Student: What is the target, and where does the binder sit?

Tutor: It is the IIA component of a bacterial oligo-beta-mannoside-specific phosphotransferase system. A 67-residue minibinder is modelled against its helices, on a site with both nonpolar and polar side chains.

Student: The target sequence is: MEGLELTAFQIISSVGTARSCYIEAIQAAKKSDYEEAEKLIKEGDEAFIEGHDAHAGLLQKEASGEGNTVNLLILHAEDQLMSAEAFKTIALEFIDAYKRIEALEKKA

The starting binder is: DELDEIREEIEAILRIAEENDVPESILRVQYRMARRGKNLEALRYMKDSVREALELLMRAKAKADAQ

A model of the two together, with the target as the first chain:
Amino acid sequence: MEGLELTAFQIISSVGTARSCYIEAIQAAKKSDYEEAEKLIKEGDEAFIEGHDAHAGLLQKEASGEGNTVNLLILHAEDQLMSAEAFKTIALEFIDAYKRIEALEKKA
Amino acid sequence: DELDEIREEIEAILRIAEENDVPESILRVQYRMARRGKNLEALRYMKDSVREALELLMRAKAKADAQ
């Protein structure tokens, strides 16, 4: 299978995997396992790159004159890429927050 | 256990994608992360995402076949 539908599948599934990793990173930080949290962020980034590369492939086809009609599938894929980036940002903030919370608890 | 059940559900969805002409090489990261996942909520997010991607793919294939 080739084409727009396969690329959208790859983007959406890769983004879902990345978000899963970012959620797990937050949970690891909650248990003060910051080494694992950072590892999970990196694994999420690896999954995200798969979706990003597939999206870049669509842009390349459009630039070469082999472009596709915009449809709901591609629009949804774009929304999912943005969602994964937001999840990463939030996960990094929570990791930082949990580090600060632990430091405060140790002072008590 | 629930983690193994969710993992099996995700892998079943990915297998259906392979049966519908999605190359395994495209799904490699998804398989790896499903097998290594340790959090139910995270795996549920992954499952919902791969299910949605599969449903959209199947709708697109059905539309193309009807034309």
């Amino acid at each position: 299978m080739e084409g727009l539908e396969l690329t959208a599948f790859q983007i959406i599934s890769s983004v879902g995997t990345a978000r899963s990793c970012y959620i797990e990173a937050i949970q690891a930080a909650k248990k003060s396992d910051y080494e694992e949290a950072e590892k999970l962020i990196k694994e999420g980034d690896e999954a995200f790159i798969e979706g990003h590369d597939a999206h870049a492939g669509l842009l390349q086809k459009e630039a070469s004159g082999e472009g596709n009609t915009v449809n709901l599938l591609i629009l949804h894929a774009e929304d999912q890429l943005m969602s994964a980036e937001a999840f990463k940002t939030i996960a990094l903030e929570f990791i930082d927050a949990y580090k600060r919370i632990e430091a405060l608890e140790k002072k008590a | 256990d629930e983690l193994d059940e969710i993992r099996e559900e995700i892998e079943a969805i990915l297998r259906i994608a392979e049966e519908n002409d999605v190359p395994e090489s495209i799904l490699r990261v998804q398989y790896r992360m499903a097998r290594r996942g340790k959090n139910l909520e995270a795996l549920r997010y992954m499952k919902d995402s791969v299910r949605e991607a599969l449903e959209l793919l199947m709708r697109a294939k059905a539309k193309a076949d009807a034309q």

Tutor: All the structures and binding effects here come from computation rather than measurement.

Student: The first round pairs A42S and S49D in the binder's third helix. Ala42 touches target Ser20, Ile23 and Glu24, with a backbone hydrogen bond to Ser20, while Ser49 lies against target Gly16. Do these mutations make a better binder?

Tutor: No, a worse one is predicted, so the starting design remains the current lead. No reliable pose emerges. Both sites may be short of room, but either mutation could be responsible.

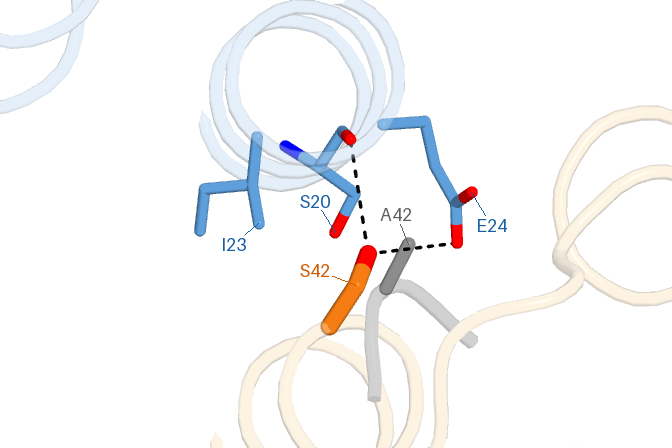
A42S beside target Ser20, Ile23 and Glu24, with the old side chain gray, the new one orange and target residues blue. Here and below, any dashes link polar atoms that lie close in one sampled model; the text follows the consensus of the predictions, so the two can differ.

Student: Binder Val29, in the second helix, touches target Ala47. Does V29I improve, impair or maintain binding?

Tutor: It is predicted to improve binding and is kept. Isoleucine holds on to target Ala47 and adds Glu46, probably because its extra carbon extends the packing.

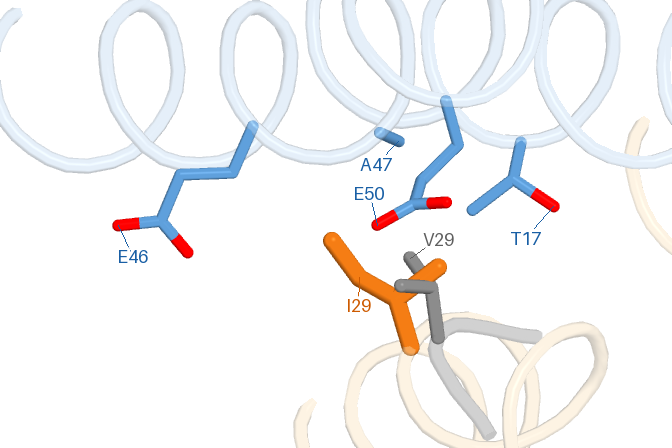
V29I near target Glu46 and Ala47.

Student: Binder Ala53, in the third helix, sits against target Phe9, Ile12 and Ser13. Is A53F bad news for binding?

Tutor: Yes, the prediction is far worse, and alanine stays. The variant has no dependable pose, which suggests that a phenyl ring cannot fit where a methyl group nestles.

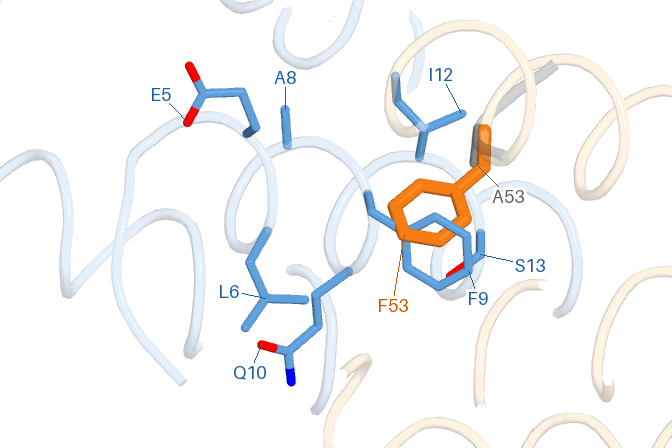
A53F laid onto the earlier design's pose, near target Phe9, Ile12 and Ser13.

Student: Binder Gln30, in the second helix, hydrogen-bonds to target Ser14. Does Q30H make a better binder?

Tutor: Yes, by prediction, and it joins the current lead. Histidine hydrogen-bonds to target Ser13 and Thr17 and rests against Ser13 and Ser14. Its ring nitrogens seem well suited to this cluster of hydroxyls. Binder Tyr45 also gains contact with target Arg19 and Phe87.

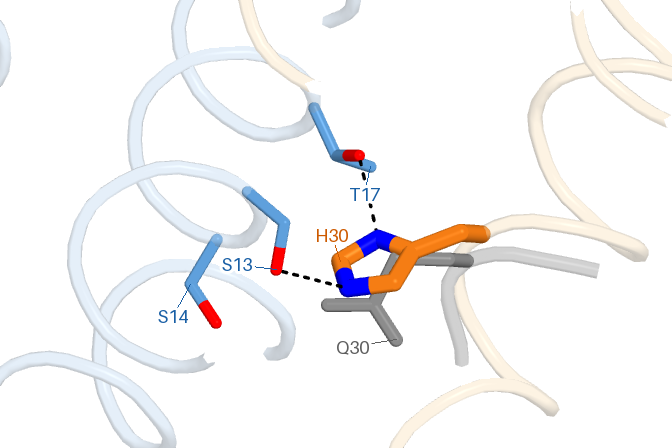
Q30H among target Ser13, Ser14 and Thr17.

Student: H30F replaces that histidine, while L56N replaces a third-helix leucine touching target Leu73. What is your estimate for the pair?

Tutor: Binding is expected to be greatly impaired, so neither is kept. Phenylalanine still meets target Ser13 and Ser14 but makes no hydrogen bonds, and asparagine puts a polar amide against target Leu73. Either mismatch could matter. Binder Ile26 also loses touch with target Phe9.

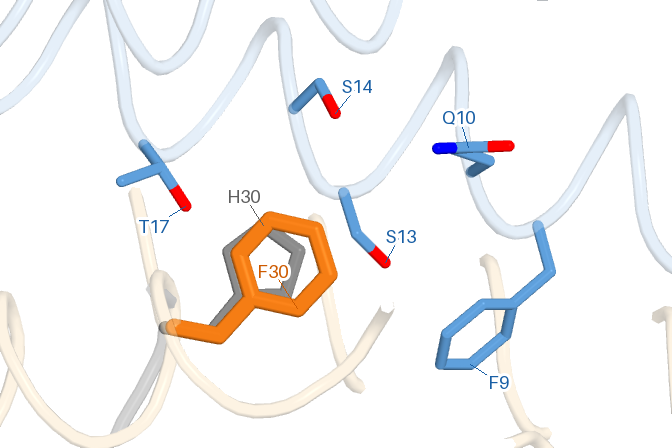
H30F facing target Ser13, Ser14 and Thr17.

Student: A42L changes the alanine against target Ser20, Ile23 and Glu24, and K61Y changes a third-helix lysine with no steady partner. Is this round bad news?

Tutor: Yes, very bad news in the model, and both are dropped. The binder cannot be placed with confidence. Crowding at position 42 would fit the serine result too, though neither round tests that position alone.

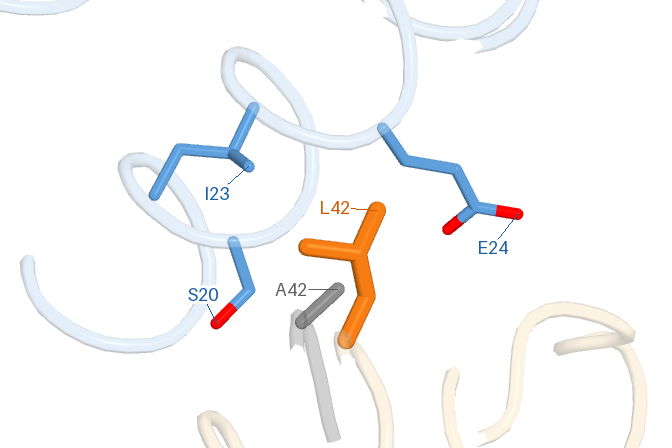
A42L beside target Ser20, Ile23 and Glu24.

Student: H30L replaces the histidine bonded to target Ser13 and Thr17. With it comes R36K, at a second-helix arginine that forms a salt bridge with target Glu43 and lies near target Lys39. Is this a better binder?

Tutor: No, it is predicted to be far worse, and the current lead stands. There is no trustworthy pose to inspect. Losing histidine's hydrogen bonds is again a plausible cause, but the shorter lysine may contribute.

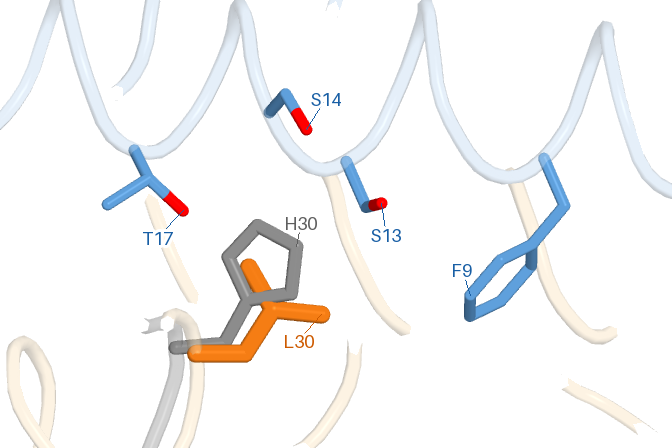
H30L near target Ser13, Ser14 and Thr17.

Student: Binder Asp21, in the first loop, touches target Met1, and binder Leu56 touches target Leu73. Do D21W and L56I together improve, impair or maintain binding?

Tutor: They improve predicted binding, and both carry forward. Tryptophan only grazes target Met1, while isoleucine retains Leu73. Elsewhere, binder Met46 gains target Ser20, and binder Asn39 stops packing against target Glu24. These contacts do not reveal which mutation helps.

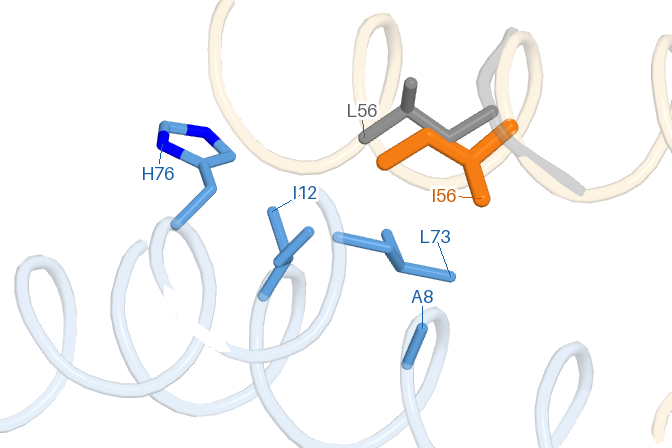
L56I near target Ile12, Leu73 and His76.

Student: Binder Leu54, in the third helix, just brushes target Phe9. Is L54F bad news?

Tutor: Yes, modelled binding is worse, so leucine stays. The ring hardly reaches target Phe9 either, while binder Met46 and Val50 lose target Ser20 and Ser13, respectively. Its bulk may disturb how the helix sits.

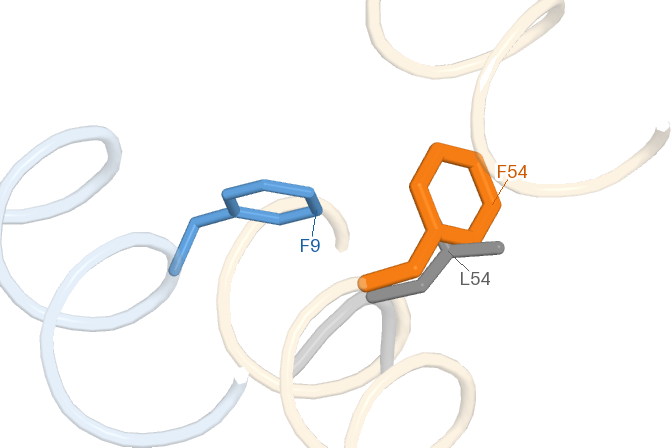
L54F beside target Phe9.

Student: W21D restores aspartate where the loop's tryptophan skims target Met1. Does that make a better binder?

Tutor: No, the prediction is about the same, and the current lead keeps Trp21. Aspartate makes just as little contact. This points to L56I as the useful half of the earlier pair, perhaps because its branching fits better.

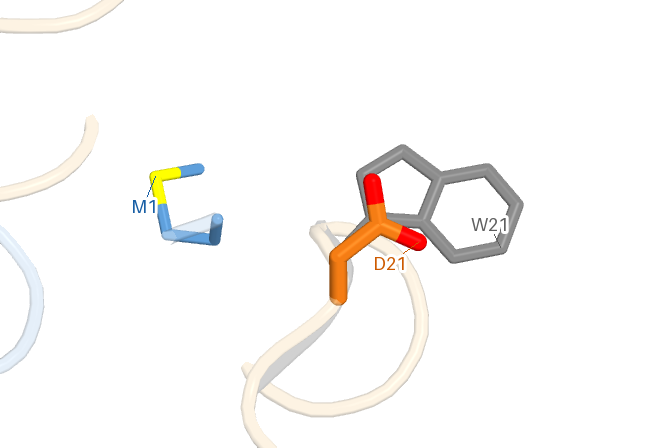
W21D beside target Met1.

Student: How do you expect I56V to affect binding, given isoleucine's contact with target Leu73?

Tutor: It is expected to maintain binding, and Ile56 stays. Valine touches both target Leu73 and Ile12, though binder Val50 loses target Ser13. Both side chains are nonpolar and branch near the backbone, which may be what suits this spot.

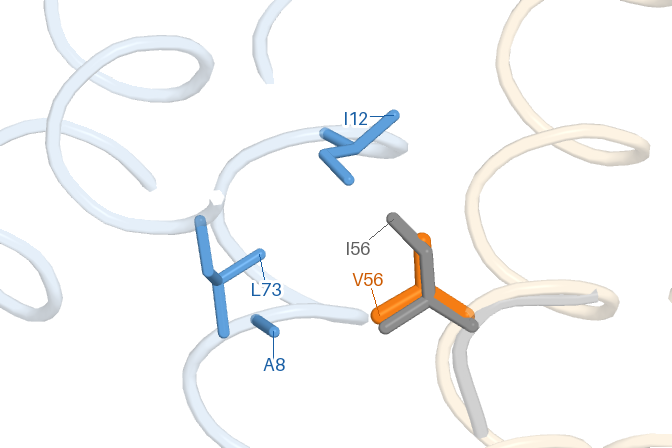
I56V near target Ile12 and Leu73.

Student: Binder Met33, in the second helix, lies against target Thr17, Cys21 and Glu43. Is M33R bad news?

Tutor: No, it is good news for predicted binding, and it is kept. Arginine still packs against target Thr17 and Cys21 and adds a salt bridge to Glu24. Its long stem probably stands in for methionine while its charged tip suits the acidic surroundings. Binder Asn39 meanwhile trades its backbone hydrogen bond to target Glu24 for packing.

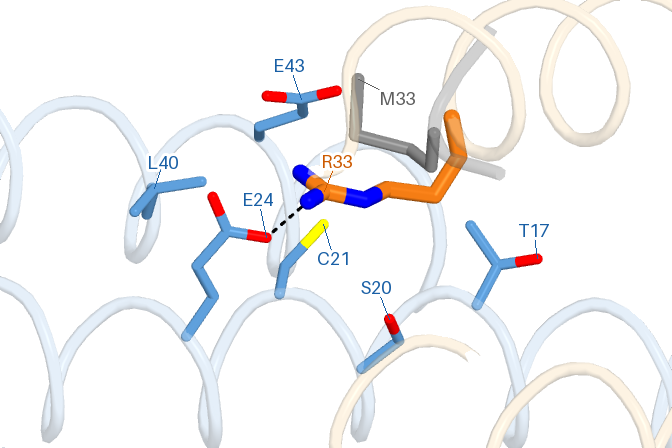
M33R among target Thr17, Cys21, Glu24 and Glu43.

Student: Binder Ile26, in the second helix, touches target Leu6, Phe9 and Gln10. Does I26V make a better binder?

Tutor: No, it is computed to be much the same, so isoleucine remains. Valine keeps target Phe9 and Gln10 but loses Leu6, a contact this position apparently can spare.

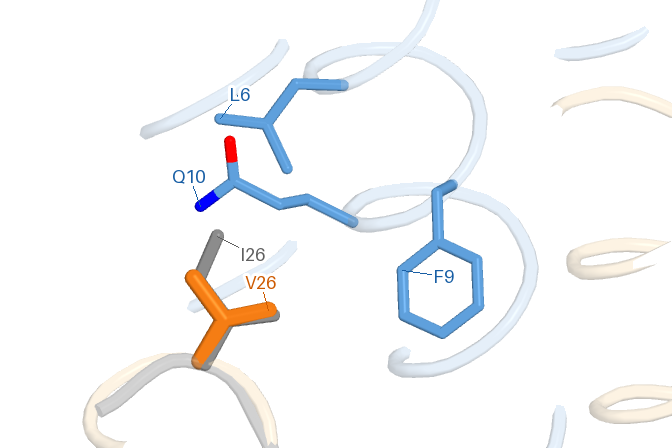
I26V near target Leu6, Phe9 and Gln10.

Student: Binder Gly37, in the second loop, scarcely reaches target Glu24. Does G37L improve, impair or maintain binding?

Tutor: It maintains predicted binding and is not adopted. Leucine meets target Ser20, Cys21 and Glu24. However, binder Arg33 switches its salt bridge from target Glu24 to Glu46, and binder Arg32 loses its own bridge to that same Glu46. The gains and losses may cancel.

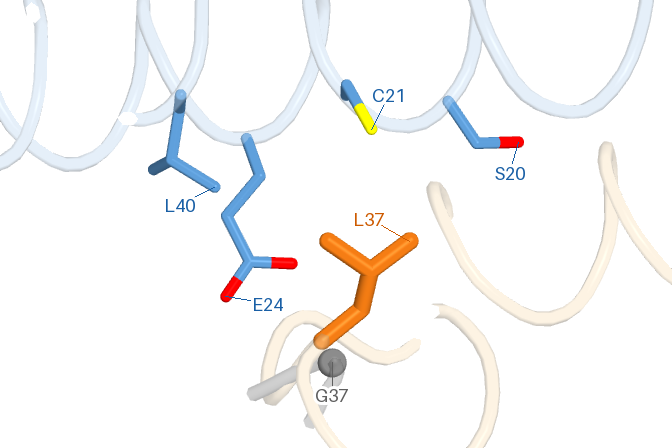
G37L beside target Ser20, Cys21 and Glu24.

Student: I26A shortens the isoleucine resting on target Leu6, Phe9 and Gln10. Is that bad news?

Tutor: Neither good nor bad, by prediction, and the current lead is unchanged. Alanine only brushes target Gln10 and Glu50, while binder Ile29 picks up target Glu50. As with valine, bulk at position 26 seems dispensable.

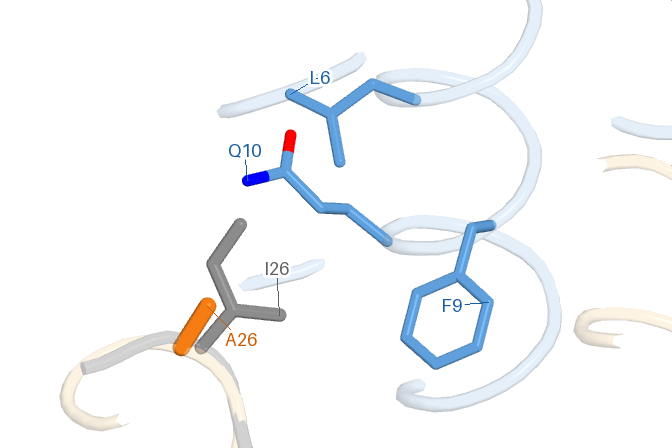
I26A facing target Leu6, Phe9 and Gln10.

Student: Binder Arg33 touches target Thr17 and Cys21 and pairs with target Glu24. Does R33F make a better binder?

Tutor: No, a far worse one is predicted, so arginine stays. No convincing pose is found. Lost charge is unlikely to be the whole reason, since methionine is tolerated here. A broad, rigid ring may not fit where flexible chains do.

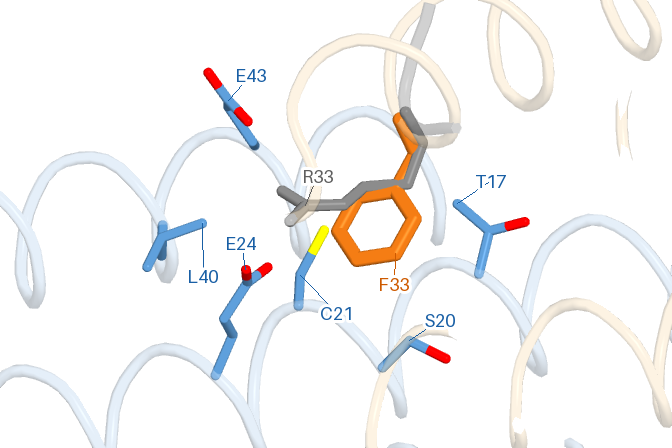
R33F among target Thr17, Cys21 and Glu24.

Student: Binder Ile29 touches target Glu46 and Ala47, and binder Ala60, in the third helix, touches target Glu5. What is your estimate for I29E with A60R?

Tutor: The pair is predicted to impair binding, and neither is kept. Arginine gains a salt bridge to target Glu5, but glutamate retains only target Ala47, and binder Ala53 loses target Ser13. A negative charge near target Glu46 may outweigh the new bridge, though the two effects are not separated.

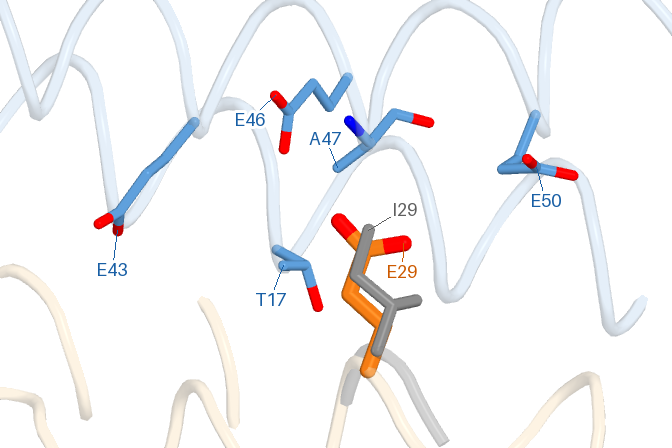
I29E near target Glu43, Glu46, Ala47 and Glu50.

Student: Which design is best overall?

Tutor: The one carrying D21W, V29I, Q30H, M33R and L56I. It is predicted to bind far better than the start, with a confidently modelled interface.

Its sequence is: DELDEIREEIEAILRIAEENWVPESILRIHYRRARRGKNLEALRYMKDSVREALEILMRAKAKADAQ

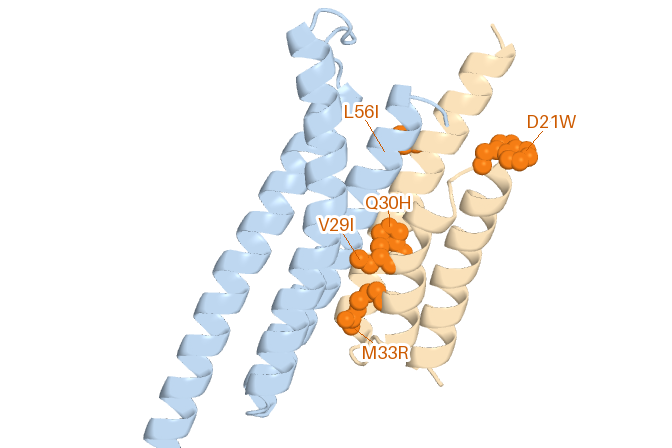
The final complex, with the target pale blue, the binder pale orange and side chains that differ from the start as orange spheres.

Student: What does this target want from a binder?

Tutor: On the binder's second helix, the predictions favor isoleucine at 29 against target Glu46 and Ala47, histidine at 30 bonding to target Ser13 and Thr17, and arginine at 33 reaching target Glu24. On the third, they favor alanine at 53, probably alanine at 42 as well, and isoleucine or valine at 56 against target Leu73. Binder positions 21, 26 and 37 tolerate the changes tried.

They disfavor phenylalanine at binder positions 33, 53 and 54. Less certainly, because the evidence comes from paired mutations, they argue against nonpolar residues at 30, larger ones at 42, a polar one at 56, and negative charge at 29 or 49.